User: The target is a bacterial pyridoxamine 5'-phosphate oxidase N-terminal domain-containing protein.

Target sequence: MKDIRELKARLATLFAEQYFAVLATRSTDRIHTTLVAFAAADDLKTLFVCTPRATRKYSNLKLNPSVSLLVHNSANMATDIRQAMAVTISGDAAEVPENRLEGARRVYLGKQPHMSDFVRSPNTAIIEVAVRRYDVVAHFQDVTILEIREDRIVAP

Starting minibinder sequence: SKDAKVAFMVIKQLKKHDADPTEVVGMLEGLLKRVEASGDSPENREAIKQLKASIEKYKSLQN

The predicted pose of the binder on its target:
Amino acid sequence: MKDIRELKARLATLFAEQYFAVLATRSTDRIHTTLVAFAAADDLKTLFVCTPRATRKYSNLKLNPSVSLLVHNSANMATDIRQAMAVTISGDAAEVPENRLEGARRVYLGKQPHMSDFVRSPNTAIIEVAVRRYDVVAHFQDVTILEIREDRIVAP
Amino acid sequence: SKDAKVAFMVIKQLKKHDADPTEVVGMLEGLLKRVEASGDSPENREAIKQLKASIEKYKSLQN
């Protein structure tokens, strides 16, 4: 039986301990992945990333807002398998509109205070990812799905 | 310092993953500035050393 409260706590711990996610975006005919610094909102319904506007990921998400992020605590070493946790986050990316920009910046810099100059540059876009679904893999084979439906986090 | 610990964690994560060199240089330079502002300590000196080496590495990958 899935315990949503425990799963949320484990997600919150993972997101507190990790500073980067692998972000997947798509152009018309190509998929692009890159490492991005991220911040998760406390309610787990939104993630924030920042990107220079002159990047492939920015062009891709403007064309195709459906994105995926991978956050994990595992390394390329076998000793991490027993403690491994990986989460795929599926969601829709959009540039944060001006009326929410200060709040988004505050959440992002709360997690990534070293990124202040980067975030404040006029060449940098702040992106909010509205989470649709978490696919949580823990241990070797334990897969759990959380979805955001009607502003609620549910286990389908 | 806290900034030095963040620097060590970020460098460790970057070694495990490929990342866009241009964005990484920006991130690492921001960390370097914060650690340099955190005072002199053996931990901060080690963080500065590793940050500078990492910045040099990623700058070479931009070309």

Reply: All structures and binding outcomes here are computed predictions, with no experiments behind them.

User: Sort the binder variant Gly26→Tyr with Lys57→Tyr into one of three bins: stronger binder, weaker binder, or no change.

Reply: Stronger binder, by prediction. Gly26, on the binder's second helix, has no steady target contact, whereas Tyr26 lies against the target's Asp117 and Phe118. The backbone of binder Asp18 also gains a hydrogen bond to target Thr34. Binder position 57, on the third helix, makes no lasting contact before or after, so the ring at 26 is the likelier cause, though this variant cannot separate them. Both mutations are carried into the current lead.

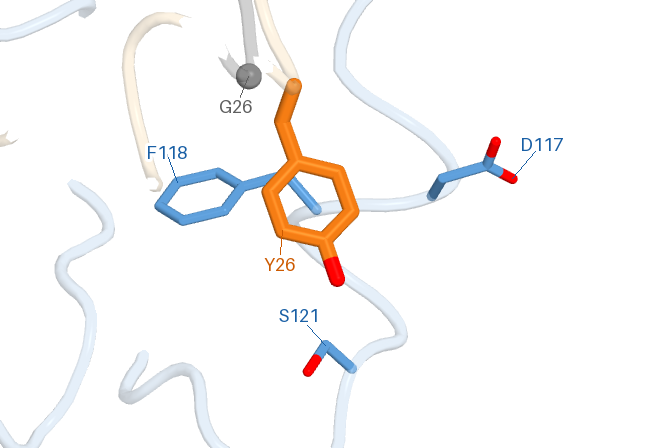
Gly26→Tyr, with the old residue gray, the new side chain orange, and target Asp117, Phe118 and Ser121 blue. In every panel, a dashed line is a polar contact in that particular model; the discussion ignores those that don't recur across predictions.

User: What is the net effect on binding when the current lead takes Val6→Leu, Glu23→Tyr and Lys33→Asp?

Reply: A predicted net loss. In the lead, binder Val6 touches target Tyr19, Glu23 meets target Pro52 and Phe118 and forms a salt bridge with target Lys57, and Lys33 pairs with target Asp117. The variant has no reliable pose. Removing the charges that make those salt bridges is a plausible cost, but no single mutation can be blamed.

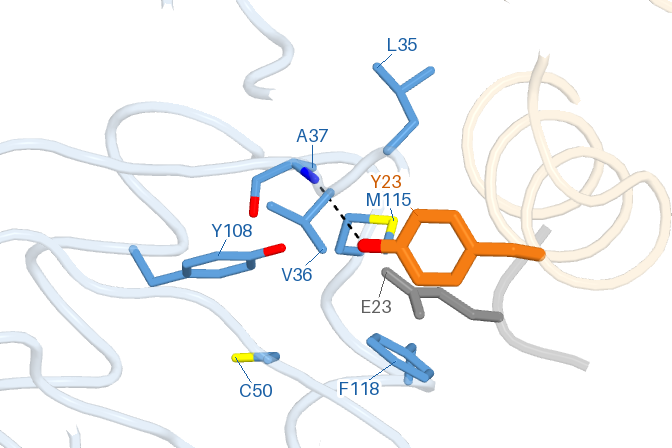
Glu23→Tyr with target Leu35, Val36, Ala37, Cys50, Tyr108, Met115 and Phe118.

User: True or false: compared with the current lead, Met27→Val changes binding very little.

Reply: False; predicted binding deteriorates. Met27, on the binder's second helix, rests against target Phe20 and Met115, and the valine variant cannot be placed with confidence. Valine is also hydrophobic, but it is probably too short to reach these residues, and its branching suits a helix less well.

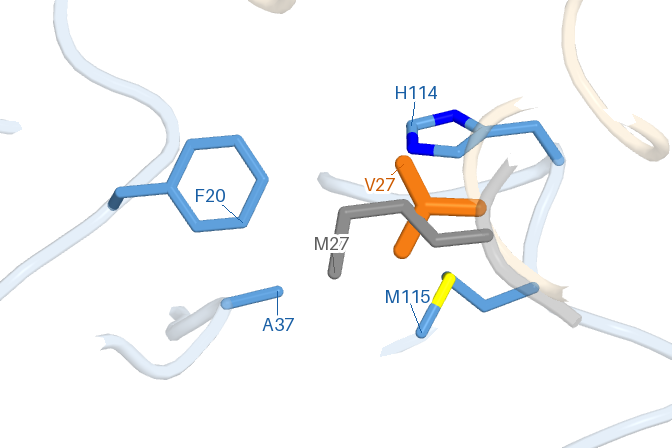
Met27→Val with target Phe20, Ala37, His114 and Met115.

User: Which direction does affinity move with Gly30→Gln?

Reply: Sharply downward, in the prediction. Binder Gly30, on the second helix, just grazes target His114, and with glutamine no dependable pose emerges. The likely reason is space: lacking a side chain, glycine may let the helix approach the target closely.

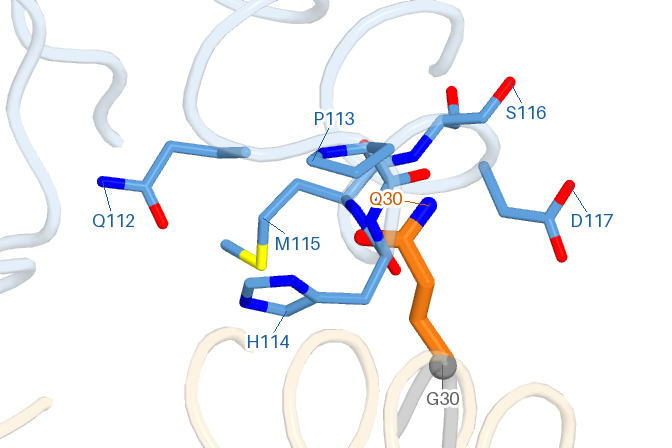
Gly30→Gln laid onto the earlier design's pose, with target residues Gln112 through Asp117.

User: Is complex formation favoured or disfavoured by Glu23→Tyr, Tyr26→Glu and Arg34→Lys?

Reply: Disfavoured, as modelled. These second-helix mutations remove the partner of target Lys57, the ring against target Asp117 and Phe118, and the arginine lying along target Pro113 and His114. The new arrangement is uncertain. Glu26 might also repel target Asp117, but its effect is not isolated.

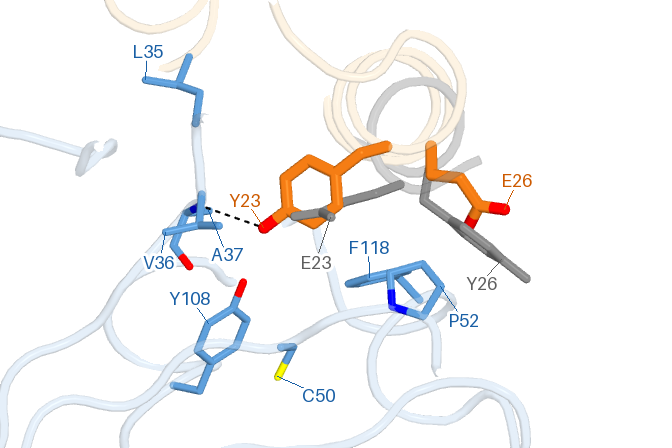
Glu23→Tyr and Tyr26→Glu with target residues including Leu35, Ala37, Pro52 and Phe118.

User: Which bin fits Tyr26→Asn: stronger binder, weaker binder, or no change?

Reply: Weaker binder, according to the prediction. Tyrosine covers target Asp117 and Phe118, while asparagine leaves the binder without a convincing pose. This lone mutation shows that Tyr26 matters to the lead, presumably because a small polar amide cannot replace a broad aromatic face.

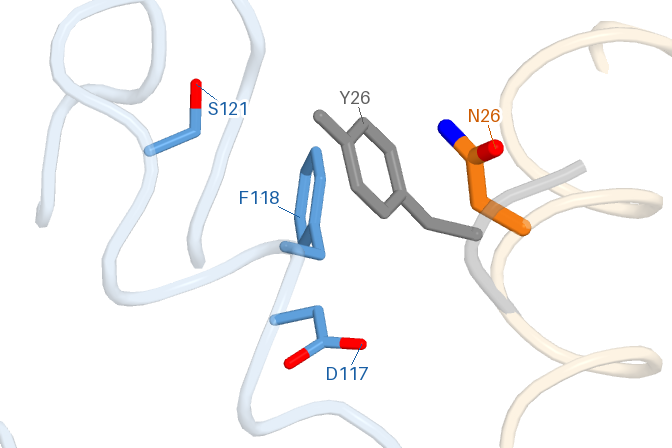
Tyr26→Asn with target Asp117, Phe118 and Ser121.

User: What is the net effect of Glu23→Tyr, Tyr26→Ser and Arg34→Lys?

Reply: A net loss in computed binding. The variant gives up the salt bridge to target Lys57 and the ring at 26 beside target Phe118, and its own contacts are unresolved. Serine is neutral, so repulsion from position 26 is not needed for such a combination to suffer.

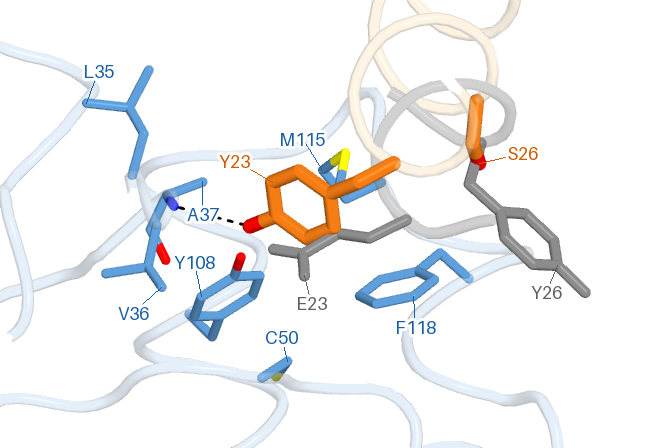
Glu23→Tyr and Tyr26→Ser with target residues including Leu35, Ala37, Met115 and Phe118.

User: True or false: Val10→Phe, Gln13→Tyr and Leu31→Glu together change binding very little.

Reply: False; predicted binding deteriorates greatly. Val10 and Gln13, on the binder's first helix, sit against target Phe20, and Leu31, on the second, against target His114. The variant yields no trustworthy pose. The large rings may crowd target Phe20, and glutamate puts a charge where a hydrophobic side chain was; either could contribute.

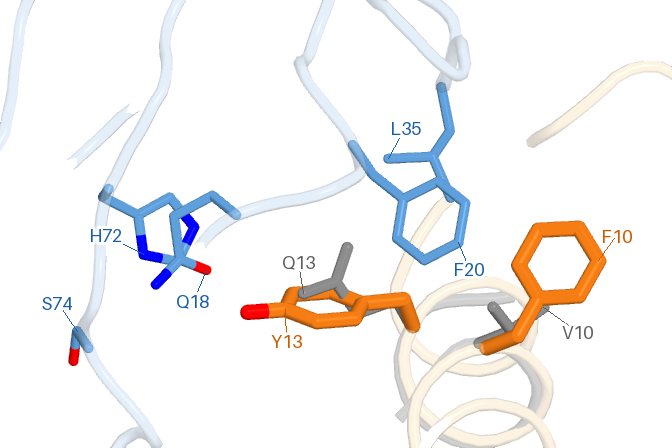
Gln13→Tyr and Val10→Phe with target Gln18, Phe20, Leu35, His72 and Ser74.

User: Which way does affinity move with Met9→Gln?

Reply: Nowhere much; predicted affinity stays put. Met9, on the binder's first helix, leans on target Tyr19, while Gln9 only brushes target Glu17, Gln18 and Tyr19. The methionine contact therefore seems to contribute little. The lead keeps Met9.

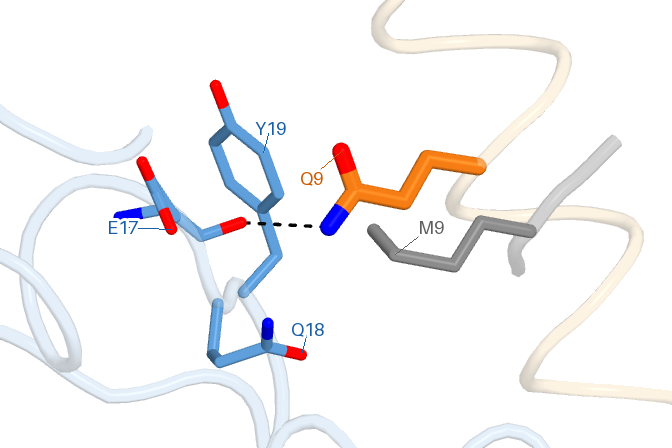
Met9→Gln with target Glu17, Gln18 and Tyr19.

User: Do Gln13→Met, Leu14→Ile and Glu23→Val favour or disfavour complex formation?

Reply: Neither; modelled formation is about the same, and the lead stands. Binder Met13 keeps the contact with target Phe20, while Ile14 loses a faint touch on target Leu35. Val23 still meets target Pro52 and Phe118 but cannot pair with target Lys57, and binder Asp18 loses its backbone hydrogen bond to target Leu35. The salt bridge looks dispensable when packing survives, although the other mutations could be compensating.

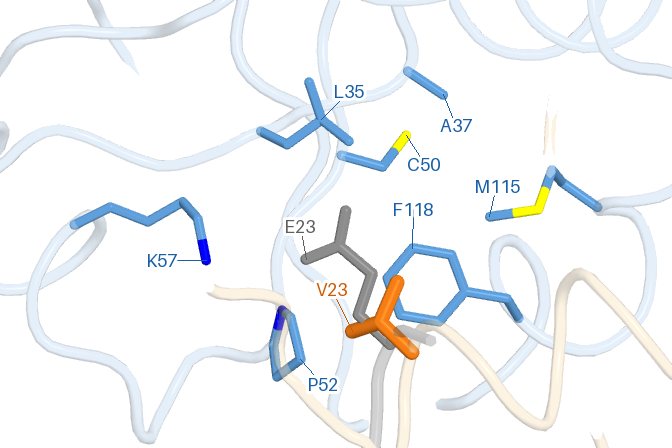
Glu23→Val with target residues including Pro52, Lys57 and Phe118.

User: Sort Tyr26→Asp: stronger binder, weaker binder, or no change.

Reply: A weaker binder is predicted. The ring against target Asp117 and Phe118 is gone, and no clear pose remains. Like charges may repel, but neutral asparagine also does worse here, so lost aromatic packing is the simpler shared explanation.

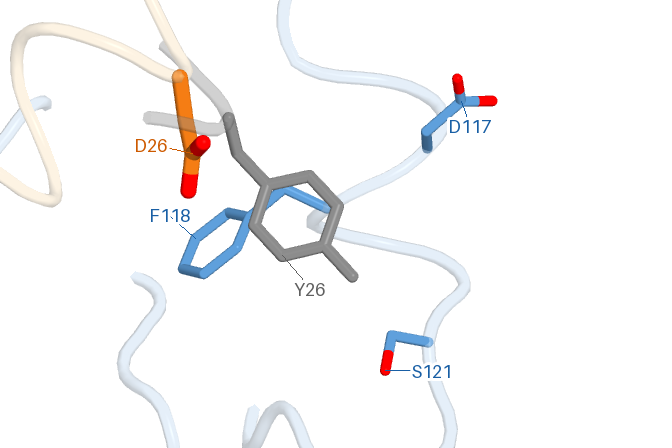
Tyr26→Asp with target Asp117, Phe118 and Ser121.

User: What is the net effect of giving the current lead Val6→Glu, Leu14→Phe and Glu23→Tyr?

Reply: An expected net loss in binding. In the lead, Val6 contacts target Tyr19, Leu14 skims target Leu35, and Glu23 sits by target Pro52, Lys57 and Phe118. The variant's placement is uncertain. Tyr23 recurs in losing variants, suggesting that it is too bulky, but it always comes with other mutations.

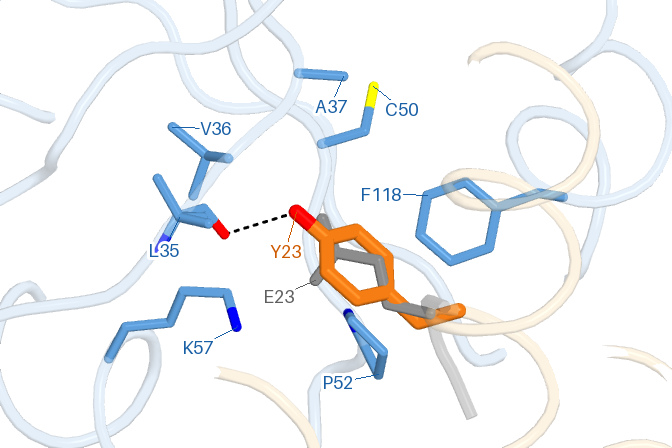
Glu23→Tyr with target residues including Cys50, Pro52, Lys57 and Phe118.

User: True or false: Val10→Glu, Leu14→Ile and Tyr26→Asn make little difference to binding.

Reply: False; modelled binding deteriorates. The lead's contacts from Val10 to target Phe20 and from Tyr26 to target Asp117 and Phe118 give way to an unresolved interface. Asn26 is already unfavourable alone, so the cost of the other mutations cannot be read from this result.

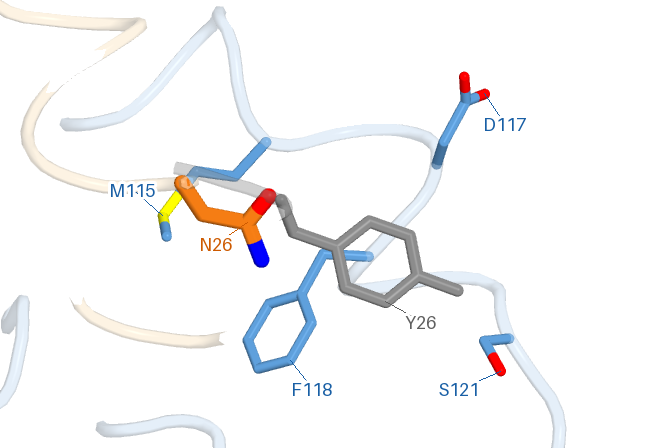
Tyr26→Asn with target Met115, Asp117, Phe118 and Ser121.

User: Where does affinity go with Lys15→Arg?

Reply: It is predicted to stay about level. Neither residue at this first-helix position holds a contact with the target, and the positive charge is preserved. The mutation is not carried forward.

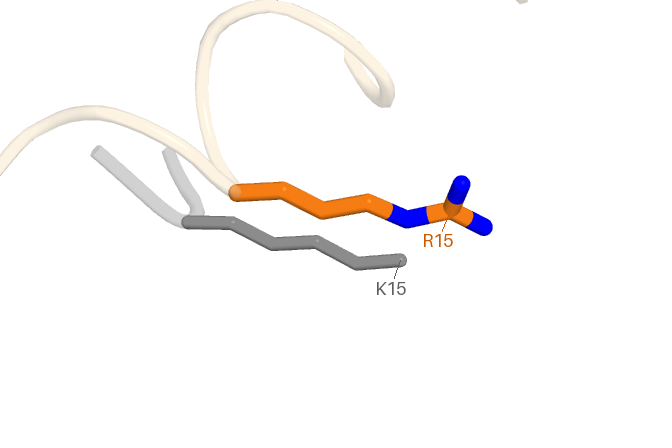
Lys15→Arg, with no target residue close enough to be drawn.

User: Is complex formation favoured or disfavoured by Arg34→Tyr?

Reply: Neither, by prediction. Like arginine, Tyr34 on the binder's second helix lies along target Pro113 and His114, and it adds a hydrogen bond to that proline's backbone. The bond brings no evident gain, perhaps because it merely replaces one to water. The lead keeps Arg34.

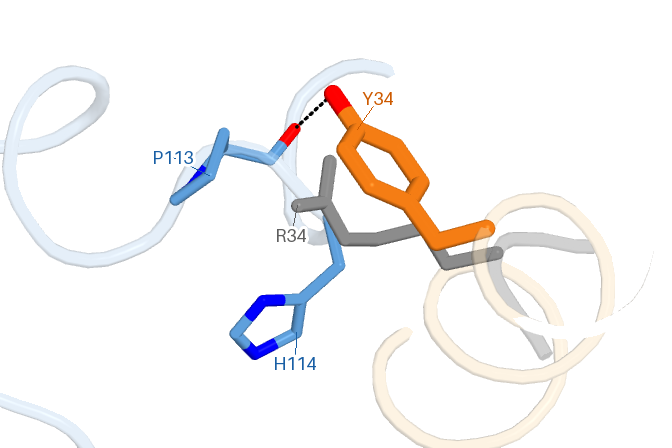
Arg34→Tyr with target Pro113 and His114.

User: Stronger binder, weaker binder, or no change: where does the variant with Asp18→Ile, Asp20→His and Arg34→Ile belong?

Reply: It is predicted to be a much weaker binder. In the lead's loop, Asp18 makes backbone hydrogen bonds to target Thr34 and Leu35, and Asp20 lightly touches target Thr34, Pro52, Thr55 and Lys57. The variant has no credible pose. An altered loop shape could be responsible, as could losing the arginine against target Pro113 and His114.

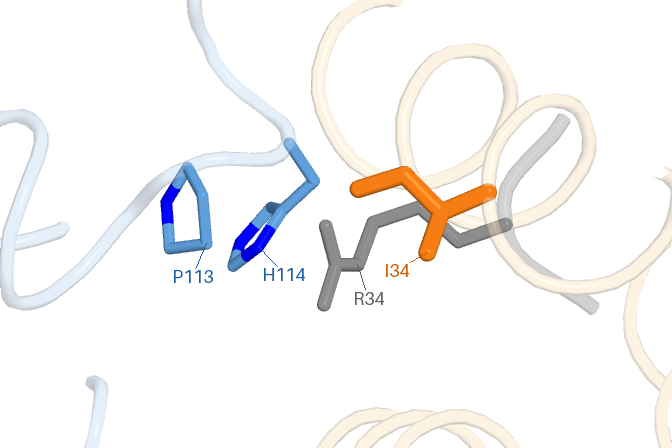
Arg34→Ile with target Pro113 and His114.

User: What is the net effect of Asp18→Glu, Glu23→Lys and Arg34→Val?

Reply: A large net loss in predicted binding. The old residues engage the target at Thr34 and Leu35, at Lys57, and at Pro113 and His114, respectively; the new contacts cannot be established. Lys23 would turn attraction to target Lys57 into repulsion. However, the previous variant also changes binder positions 18 and 34 and drops steeply, so charge reversal need not be the cause.

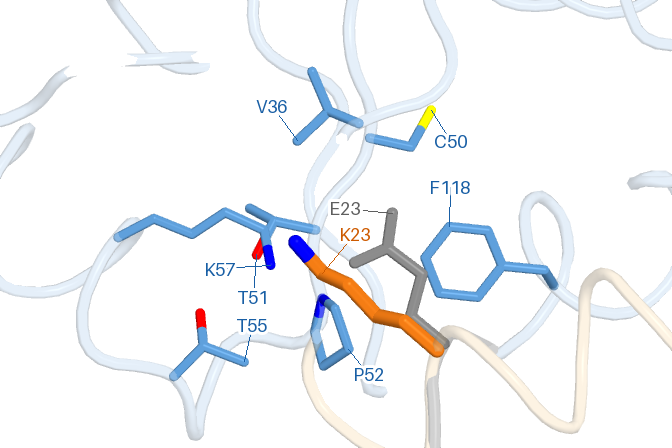
Glu23→Lys laid onto the earlier design's pose, with target residues including Pro52, Thr55, Lys57 and Phe118.

User: True or false: Ser38→Glu changes binding very little.

Reply: False; predicted binding improves. Position 38 lies in a binder loop, and neither serine nor glutamate touches the target consistently, so the contacts do not explain the gain. Glu38 joins Tyr26 and Tyr57 in the current lead.

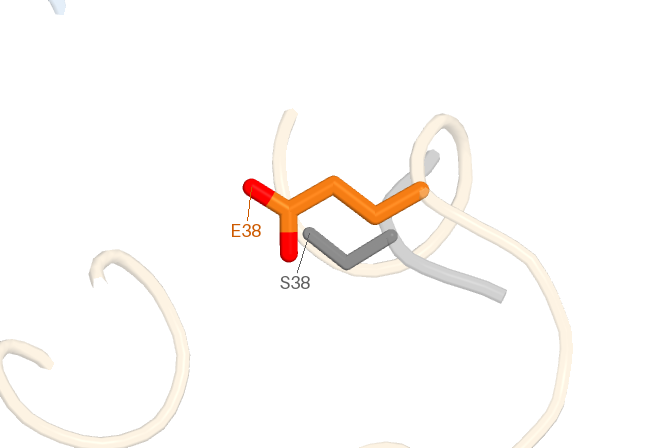
Ser38→Glu, with no target residue near enough to be shown.

User: Which direction does affinity move with Gln13→Glu, His17→Gly and Asp18→Pro?

Reply: Strongly upward, in the prediction. Where binder Gln13 only rests on target Phe20, Glu13 fits against target Gln18, Tyr19 and Phe20 and hydrogen-bonds to the backbone of Tyr19 and Phe20. In the binder's loop, Gly17 gives up most of histidine's contact with target Leu35, while Pro18 keeps the backbone bond to Leu35 and restores one to target Thr34 that is absent after Ser38→Glu. Binder Val10 now also reaches target Tyr19, and binder Lys16 hydrogen-bonds to target Gln18 and touches target Leu35.

Glycine permits unusual backbone angles and proline restricts them, so together they may shape the loop in a way that seats the first helix better. No mutation can be credited alone, and all three are kept.

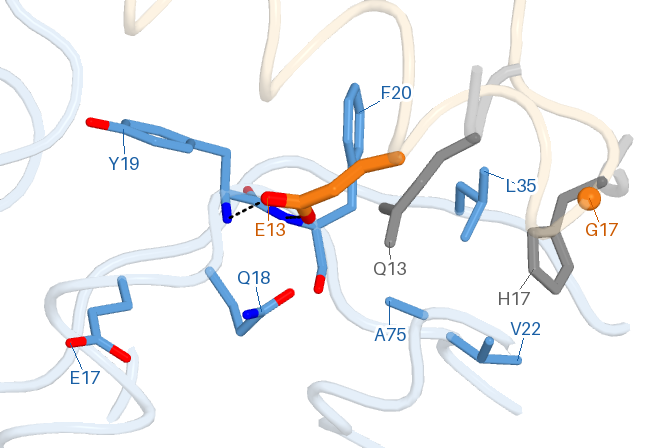
Gln13→Glu and His17→Gly with target residues including Gln18, Tyr19, Phe20 and Leu35.

User: Which design is best overall?

Reply: This last variant, which has a confident interface and is predicted to bind far better than the start. It carries Gln13→Glu, His17→Gly, Asp18→Pro, Gly26→Tyr, Ser38→Glu and Lys57→Tyr.

Final sequence: SKDAKVAFMVIKELKKGPADPTEVVYMLEGLLKRVEAEGDSPENREAIKQLKASIEYYKSLQN

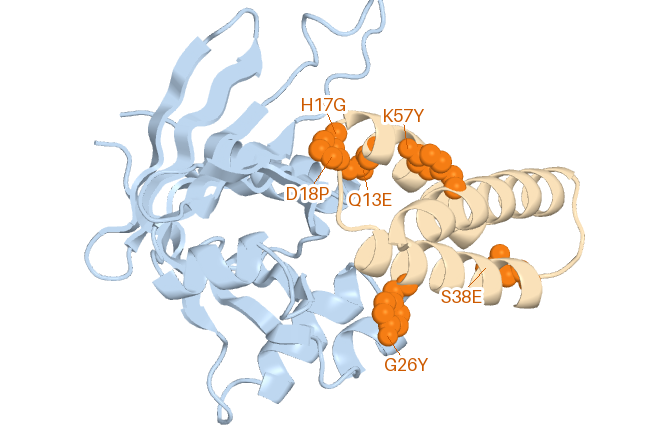
The whole final complex, with the target pale blue, the binder pale orange, and side chains that differ from the start as orange spheres.

User: What does this target want from a binder?

Reply: On the binder's first helix, the predictions favour modest hydrophobic side chains at 6, 10 and 14 against target Tyr19 and Phe20, while position 9 also accepts glutamine. They favour Glu13, Gly17 and Pro18 as a set, with hydrogen bonds to the target's backbone at Tyr19, Phe20 and Leu35, and with binder Lys16 reaching target Gln18 and His72.

On the second helix, they favour an aromatic ring at 26 against target Asp117 and Phe118, methionine's long hydrophobic chain at 27, and glycine at 30. Single mutations support each of these, and argue against small polar residues at 26, valine at 27 and especially a side chain as large as glutamine at 30. The best design also keeps Leu31 against target His114 and Lys33 paired with target Asp117. Arginine or tyrosine serves at 34, and glutamate, or possibly valine, at 23. Glu38 in the following loop is favoured for no visible reason.

Less certainly, because the evidence comes from combined mutations, the predictions discourage tyrosine or lysine at 23, large rings at 10 and 13 together, acidic residues at 31 or 33, and isoleucine or valine at 34.